# Mutating a nanobody against a DeoR family transcriptional regulator

The target is a DeoR family transcriptional regulator from Oscillospiraceae, and the sequence used here may be a single domain of the protein. The site is mostly helical, combining hydrophobic side chains with polar groups and the exposed backbone of a loop.

Target sequence: MENKSIEEIANSQKNFLSTKEVAAVLGISPLTFRRRVEEYAELFPIERVGRIYRIPKEPFIAYVRTGKAHK

The binder is a nanobody (VHH) of 124 residues, whose framework supports the loops CDR1, CDR2 and CDR3.

Starting design: DVQLVESGGGLVHPGGSLRLSCAASGRTLIILAMGWFRQAPGKDREFVAAIVFAGSSTYYADSVQGRFTISRDNDKNSVYLQMNSLKPEDTAVYYCAARGRLSDDFGPEEFDYWGRGTQVTVSS

Backbone model:
Amino acid sequence: MENKSIEEIANSQKNFLSTKEVAAVLGISPLTFRRRVEEYAELFPIERVGRIYRIPKEPFIAYVRTGKAHK
Amino acid sequence: DVQLVESGGGLVHPGGSLRLSCAASGRTLIILAMGWFRQAPGKDREFVAAIVFAGSSTYYADSVQGRFTISRDNDKNSVYLQMNSLKPEDTAVYYCAARGRLSDDFGPEEFDYWGRGTQVTVSS
């Protein structure tokens, strides 16, 4: 199954994900993710550090596993 | 809310082709997979095809493998089902389905959003 990336992310020791990692799980480009970031922030936390977004891992994983918003 | 709108159904002779379209819409909409199911009179709704958006992986029921192709329109929540070499046993109402969560299965219970269906009739 080609969805090994979500299992790798869930099993990693990371606390945060990059926009590239999240976009791959969502099946969109990183550009599309950045264009829609305010909509996605309604569904899972997104942090901005300078010019970079980072996404807390656990709420994002909980979101994609349930389809329900997580903060 | 997610709304699914199918189009492209109709009547066709055996050996013919049809292309079904489905678009999902809704505010704050993340869809992770979309697919097609069908239901003939007196039968259970059965899986036809699905596309998982991560990696653009496609899956088909054995009965349609090689004849049907599911595809996605870029990064959109829109899919097509190209149906070639149609047979009378393909006659059914075709339902678009979508889910906003990950799953390892394609049973109907694994999809949260459903269209109203479009009739496909393959007849002489």

All structures and outcomes here are computed, not measured. Residues are numbered sequentially along each chain, without an antibody numbering scheme.

In the starting model, the binder's CDR1 places Ile30 and Leu32 on a hydrophobic patch formed by the target's Leu26, Tyr40, Leu43, Tyr63 and Val64. Nearby, binder Thr28 hydrogen-bonds to target Glu42, and the backbone of binder Leu29 to target Arg36. Ala54 of CDR2 rests on target Val25, framework residues Arg72 and Asp75 engage the target's loop from Gly27 to Ser29, and CDR3 lies against target Ile6, Val64 and Thr66.

Each design makes one mutation in the running best, initially the starting design, and is compared with it.

## Design 1: Leu32 to Phe

Changing Leu32 to Phe in CDR1 is predicted to be neutral. Leucine lies against the target's Leu26 and Val64, and phenylalanine keeps both while also reaching Tyr63. There seems to be room for a ring, but the added contact brings no clear gain, so leucine stays.

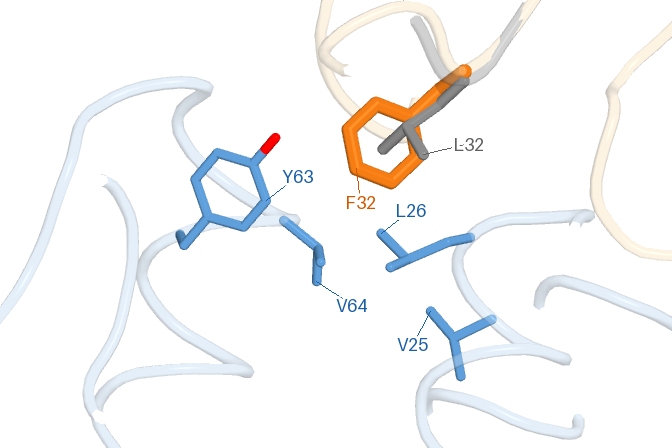
Leu32 to Phe, with the old side chain in gray, the new one in orange, and target Val25, Leu26, Tyr63 and Val64 in blue. In every panel, a dashed line is a polar contact in that particular model; the text counts only contacts that most of the models share.

## Design 2: Leu32 to Val

With Leu32 to Val, predicted binding is much weaker. The variant cannot be placed reliably on the target, so its contacts are unknown. Since leucine and phenylalanine both reach target Leu26 and Val64, a reasonable inference is that valine is too short. Leucine is retained.

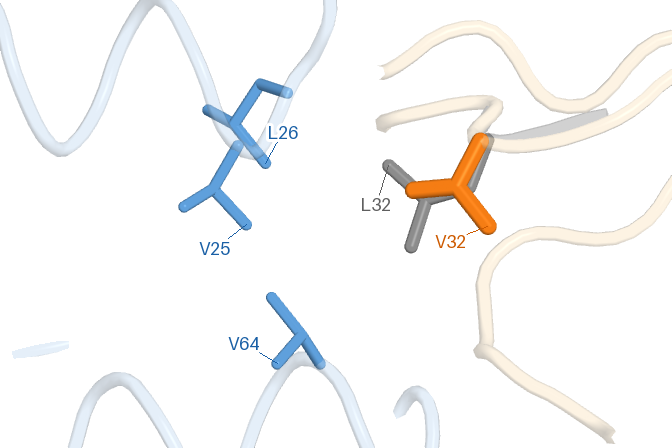
Leu32 to Val, beside target Val25, Leu26 and Val64.

## Design 3: Tyr59 to Phe

Tyr59 to Phe, in CDR2, leaves predicted binding about the same and is not adopted. Tyrosine only grazes the target's Met1, and phenylalanine makes no lasting contact. The tyrosine hydroxyl appears to contribute little.

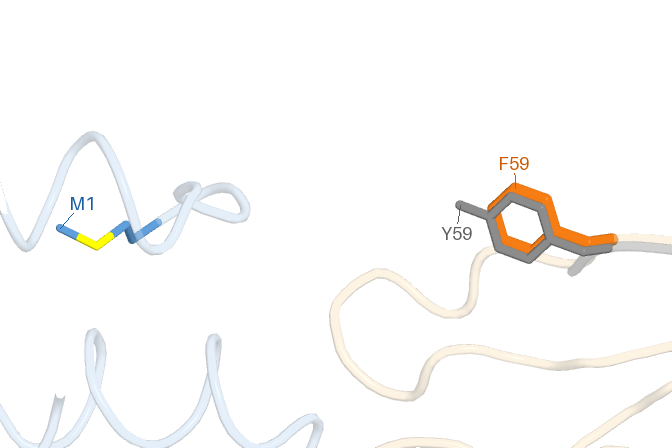
Tyr59 to Phe, shown with target Met1.

## Design 4: Ser57 to Ala

Ser57 to Ala is predicted to be harmless. Neither side chain at this CDR2 position consistently touches the target, so removing the hydroxyl sacrifices no evident interaction. With nothing gained, the running best keeps serine.

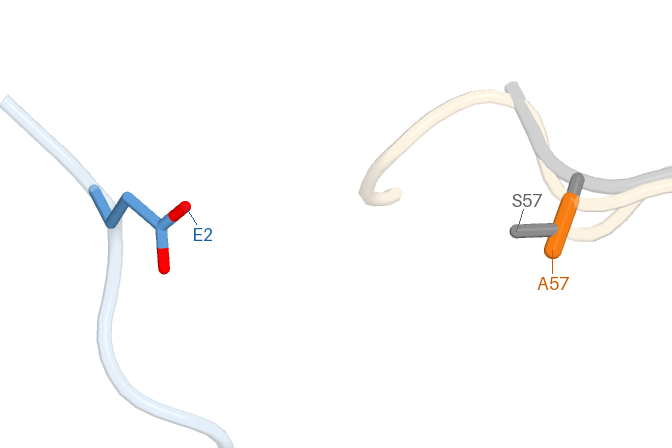
Ser57 to Ala, shown with target Glu2.

## Design 5: Tyr59 to His

The Tyr59 to His design comes out level in the prediction. Histidine gives up the faint touch on target Met1 and finds no regular partner. A smaller, more polar aromatic ring seems acceptable here, though tyrosine remains in place.

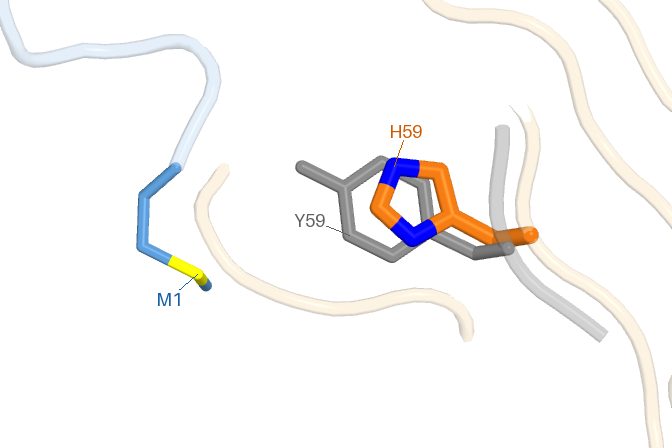
Tyr59 to His, shown with target Met1.

## Design 6: Gly55 to Asp

Gly55 to Asp in CDR2 is predicted to diminish binding and is dropped. Neither residue holds a contact with the target, so contacts do not explain the result. The loop may need glycine's backbone freedom, or the new negative charge may be unwelcome near target Glu2.

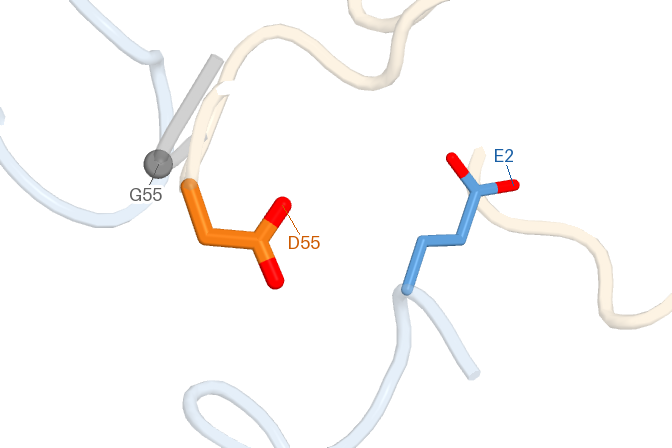
Gly55 to Asp, shown with target Glu2.

## Design 7: Ile30 to Lys

Ile30 to Lys in CDR1 is predicted to boost binding, and this design becomes the running best. Isoleucine nestles among the target's Leu26, Tyr40, Leu43 and Tyr63, whereas lysine only brushes Leu43, Tyr63 and Gly67.

On its own that looks like a loss, but the neighbors change too. Binder Leu29 now settles against target Glu39, Tyr40 and Leu43, while binder Thr28 leaves Leu43. The benefit plausibly comes from this reseating of CDR1, which shows why it pays to look beyond the mutated residue.

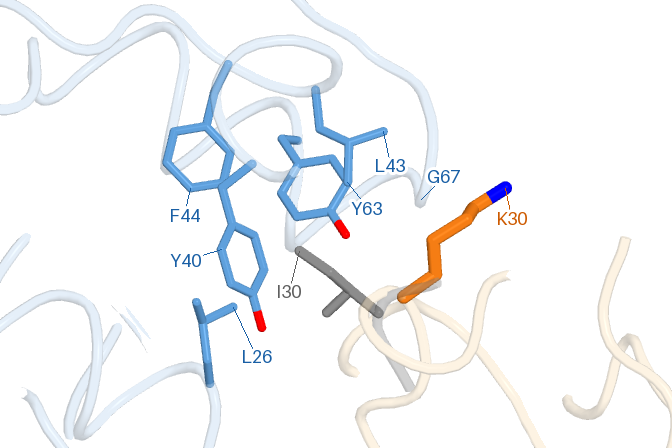
Ile30 to Lys, among target Leu26, Tyr40, Leu43, Phe44, Tyr63 and Gly67.

## Design 8: Tyr59 to Met

Predicted binding is weaker after Tyr59 to Met, so tyrosine stays. In the running best it lightly touches target Glu2. Methionine has no persistent contact, and a hydrogen bond between binder Asp104 and target Asn3 disappears. Phenylalanine and histidine are tolerated in the starting design, which suggests that a ring here helps support the binder's local structure.

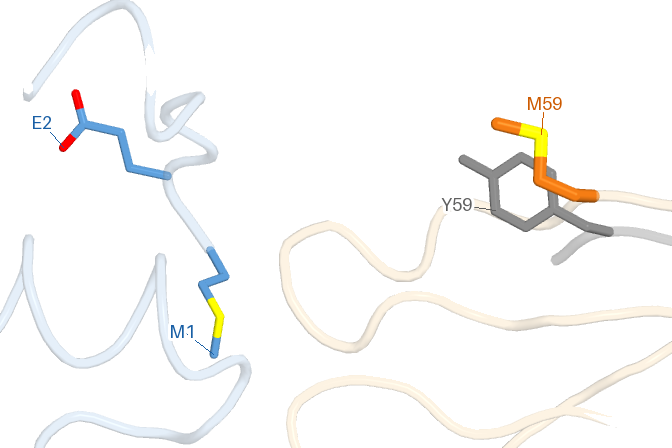
Tyr59 to Met, shown with target Met1 and Glu2.

## Design 9: Thr28 to Leu

Thr28 to Leu in CDR1 comes out behind in the prediction and is set aside. Threonine sits just within reach of target Arg36. Leucine finds nothing to rest on, and framework Asp75 loses its hydrogen bond to target Thr32. A larger, nonpolar side chain may suit this charged surface poorly and shift the binder.

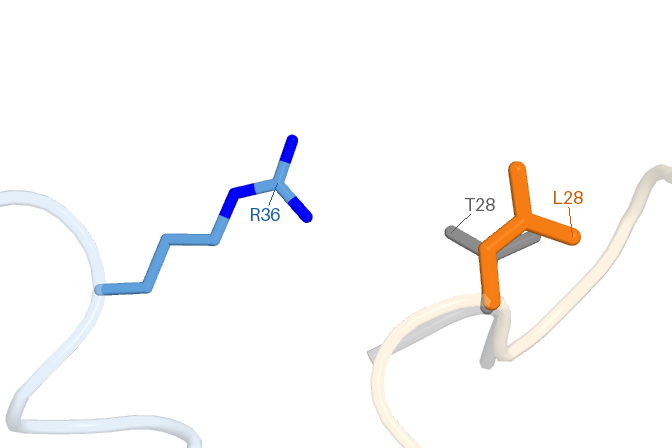
Thr28 to Leu, shown with target Arg36.

## Design 10: Leu29 to Ile

Leu29 to Ile makes no appreciable difference to predicted binding. Isoleucine preserves this CDR1 position's contacts with target Glu39, Tyr40 and Leu43 and adds Arg36, while binder Asp104 loses its hydrogen bond to target Asn3. These changes may offset each other or may simply be minor. The running best is unchanged.

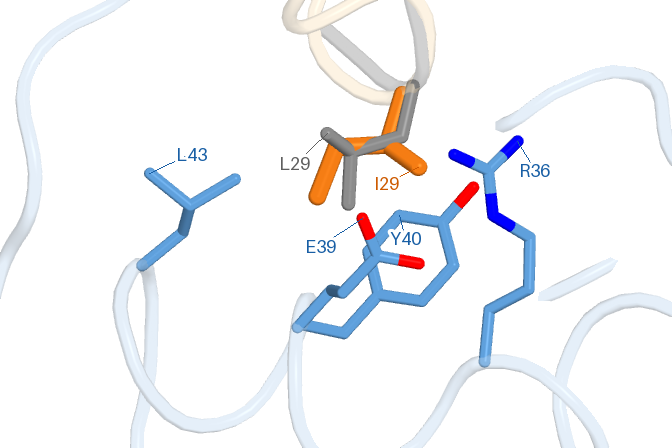
Leu29 to Ile, beside target Arg36, Glu39, Tyr40 and Leu43.

## Design 11: Ser103 to Val

In CDR3, Ser103 to Val is predicted to be neutral and is not carried forward. A glancing contact with target Asn3 gives way to one with target Arg65, so valine probably buries little of its hydrophobic surface. The bond from binder Asp104 to target Asn3 is again lost without evident cost.

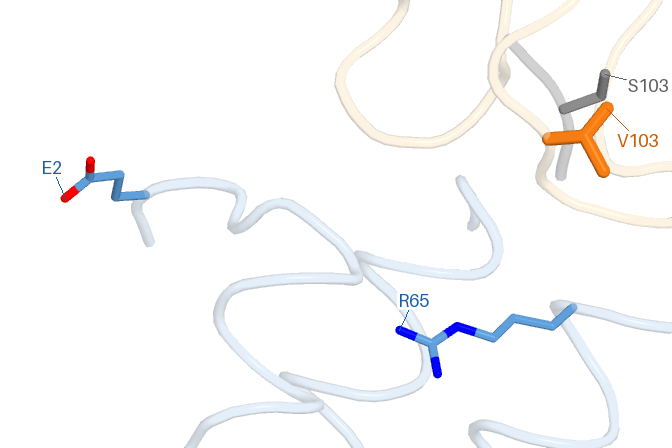
Ser103 to Val, shown with target Glu2 and Arg65.

## Design 12: Leu29 to Val

Leu29 to Val comes out ahead in the prediction and joins Lys30 in the running best. Leucine contacts the target's Glu39, Tyr40 and Leu43, while valine exchanges Leu43 for Arg36. Alongside it, binder Thr28 gains a hydrogen bond to target Arg36, and binder Lys30 now leans on target Leu43.

Isoleucine also reaches Arg36 without a predicted benefit, so that contact alone is an unlikely explanation. Valine's smaller size may let its neighbors fit more closely against the target's helical surface.

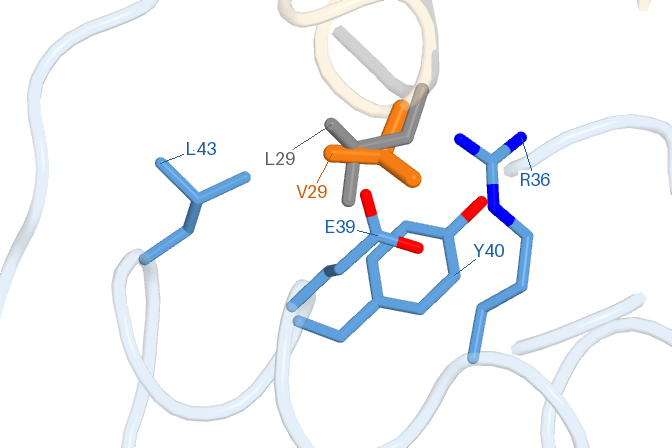
Leu29 to Val, beside target Arg36, Glu39, Tyr40 and Leu43.

## Design 13: Lys30 to Gly

Lys30 to Gly is predicted to be strongly deleterious, and lysine is kept. Packing against target Leu43 vanishes with the side chain. The backbones of binder Gly30 and Val29 form new hydrogen bonds to target Tyr63 and Tyr40, respectively, but these apparently fail to compensate. Lysine and isoleucine both offer a hydrocarbon surface that glycine lacks, and glycine may also loosen the loop.

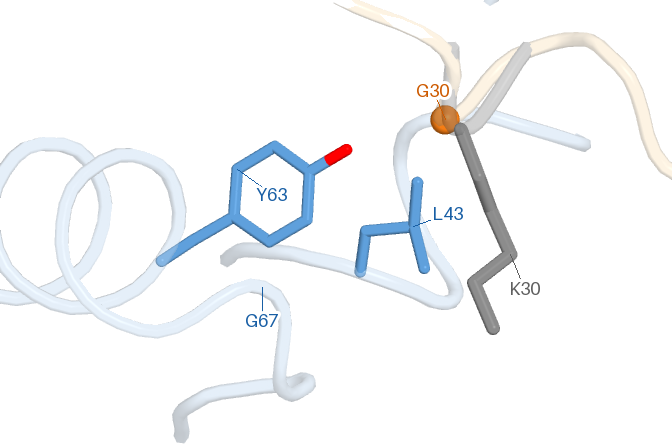
Lys30 to Gly, shown with target Leu43, Tyr63 and Gly67.

## Design 14: Arg27 to Ile

Predicted binding is far weaker with Arg27 to Ile in CDR1, so the mutation is discarded. In the running best, arginine forms a salt bridge with target Glu42. The variant has no dependable modelled position on the target, but isoleucine cannot pair with a carboxylate, which suggests that the salt bridge helps anchor the loop.

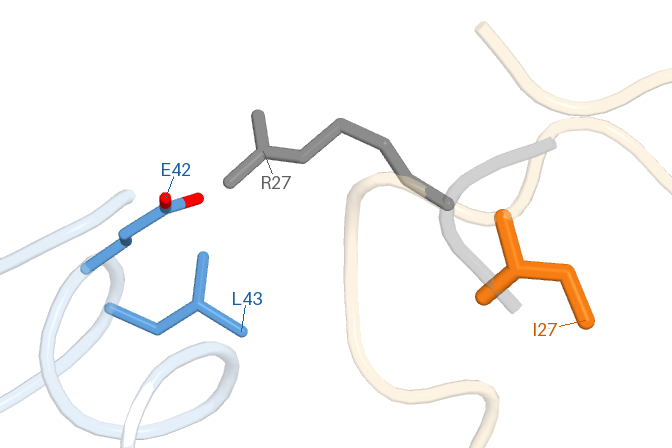
Arg27 to Ile, with the variant overlaid on the earlier design's pose beside target Glu42 and Leu43.

## Design 15: Leu102 to Gln

Leu102 to Gln in CDR3 is predicted to be harmless. Leucine touches target Ile6 and Val64 and shares a backbone-to-backbone hydrogen bond with Val64. Glutamine loses the packing against Val64 but keeps Ile6 and the hydrogen bond. The tolerance may reflect a backbone interaction that either residue can supply. Leucine stays.

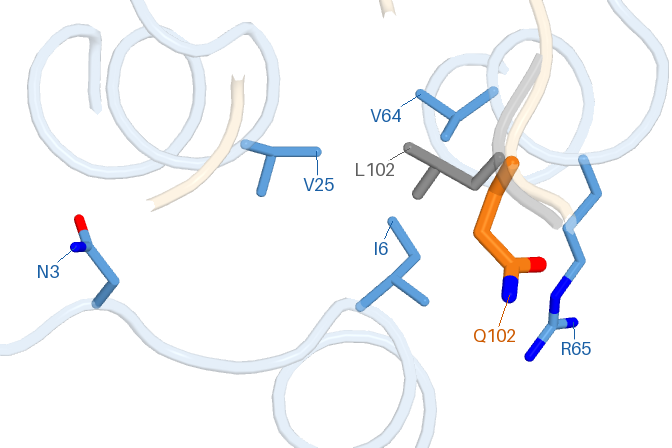
Leu102 to Gln, among target Asn3, Ile6, Val25, Val64 and Arg65.

## Design 16: Phe53 to Ser

Phe53 to Ser in CDR2 falls far behind in the prediction and is rejected. Both residues merely skim target Leu26 and Gly27, and the losses appear elsewhere. Binder Leu32 comes off target Leu26, while framework Arg72 and Asp75 lose their hydrogen bonds to the backbone of target Gly27 and Ser29, respectively. The ring probably braces the binder's contact surface despite making little contact itself.

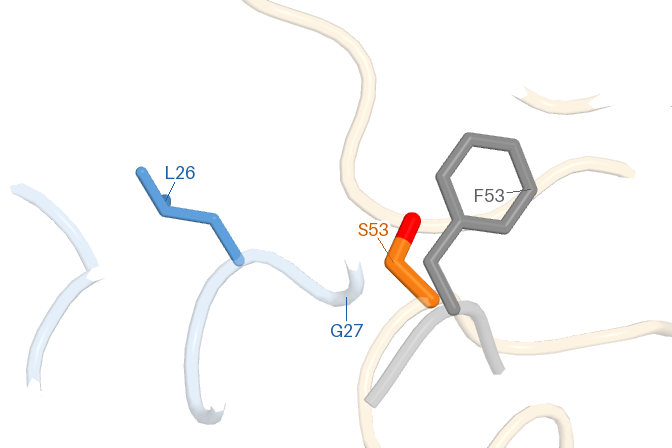
Phe53 to Ser, beside target Leu26 and Gly27.

## Design 17: Arg27 to Tyr

Arg27 to Tyr is predicted to be very harmful, and arginine remains. In place of the salt bridge to target Glu42, tyrosine hydrogen-bonds to that residue, lies against target Glu39 and bonds to its backbone. Binder Val29 gains contacts with target Leu43 and Tyr63, and binder Ala54 gains a backbone hydrogen bond with target Val25, but binder Leu32 loses target Leu26.

Added contacts therefore need not improve a design. Both replacements for Arg27 remove its positive charge, making the lost salt bridge a likely shared cause.

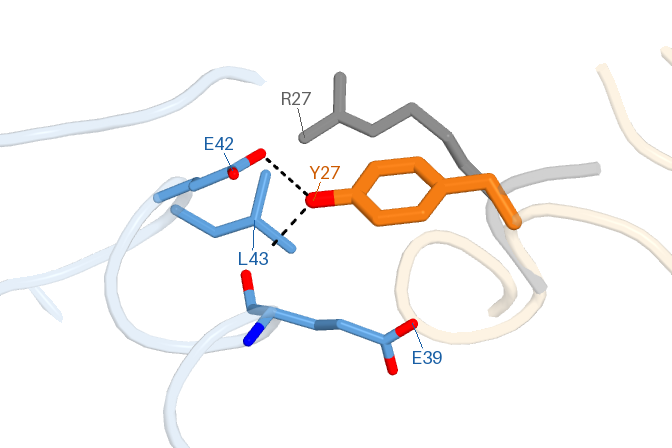
Arg27 to Tyr, beside target Glu39, Glu42 and Leu43.

## Design 18: Asp104 to Glu

Asp104 to Glu in CDR3 leaves predicted binding essentially unchanged, so aspartate is retained. Aspartate hydrogen-bonds to target Asn3, whereas the longer glutamate has no consistent partner. As in the other neutral designs that lose it, this bond appears dispensable.

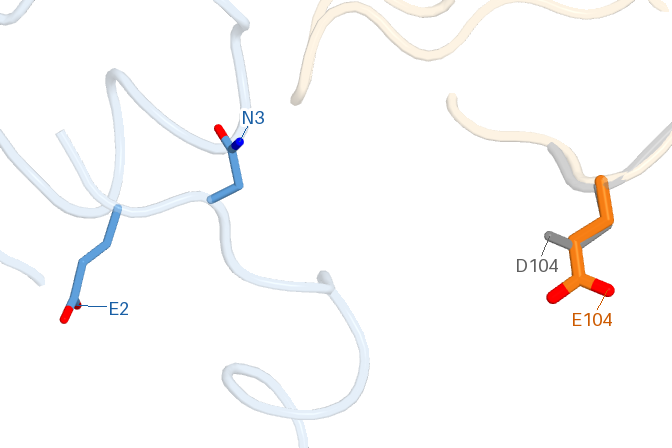
Asp104 to Glu, shown with target Glu2 and Asn3.

## The final design

The overall best is design 12, which carries Ile30 to Lys and Leu29 to Val. Its predicted binding is stronger than that of the starting design, and its interface is modelled with confidence.

Final sequence: DVQLVESGGGLVHPGGSLRLSCAASGRTVKILAMGWFRQAPGKDREFVAAIVFAGSSTYYADSVQGRFTISRDNDKNSVYLQMNSLKPEDTAVYYCAARGRLSDDFGPEEFDYWGRGTQVTVSS

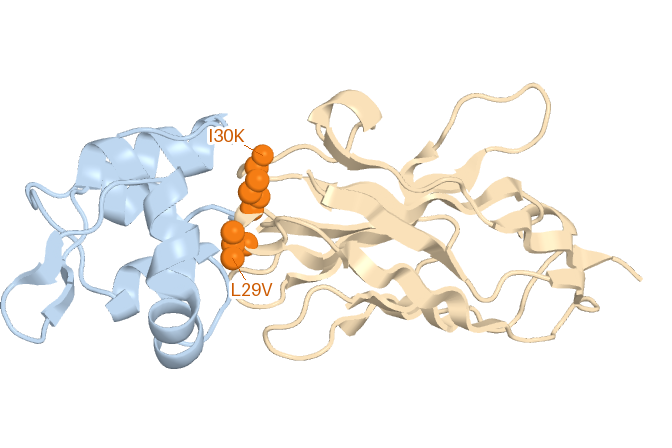
The whole final complex, with the target in pale blue, the binder in pale orange, and the mutated side chains Val29 and Lys30 as orange spheres.

## What this target wants from a binder

The predictions favor a CDR1 that fits the target's helical surface as a unit. On the binder, that means positively charged Arg27 opposite target Glu42, small polar Thr28 by target Arg36, and compact Val29 against target Arg36, Glu39 and Tyr40. Position 30 does best with lysine, whose long side chain lies on target Leu43. Position 32 favors a hydrophobic residue, leucine or phenylalanine, large enough to reach target Leu26 and Val64.

In CDR2, the predictions favor keeping Phe53, Gly55 and an aromatic ring at position 59, probably for structural support. The modelled interface also rests on binder Ala54, Arg72, Asp75 and Arg101, though no mutation tests them. Binder Leu102 contributes packing and a backbone hydrogen bond but accepts glutamine, and the substitutions tried at binder positions 57, 103 and 104 make little difference.

The binder changes to avoid most, by prediction, are removing the charge at 27, stripping the side chain from 30, shortening 32 and replacing the ring at 53 with a small polar group. Leucine at 28, aspartate at 55 and methionine at 59 carry smaller but clear predicted costs.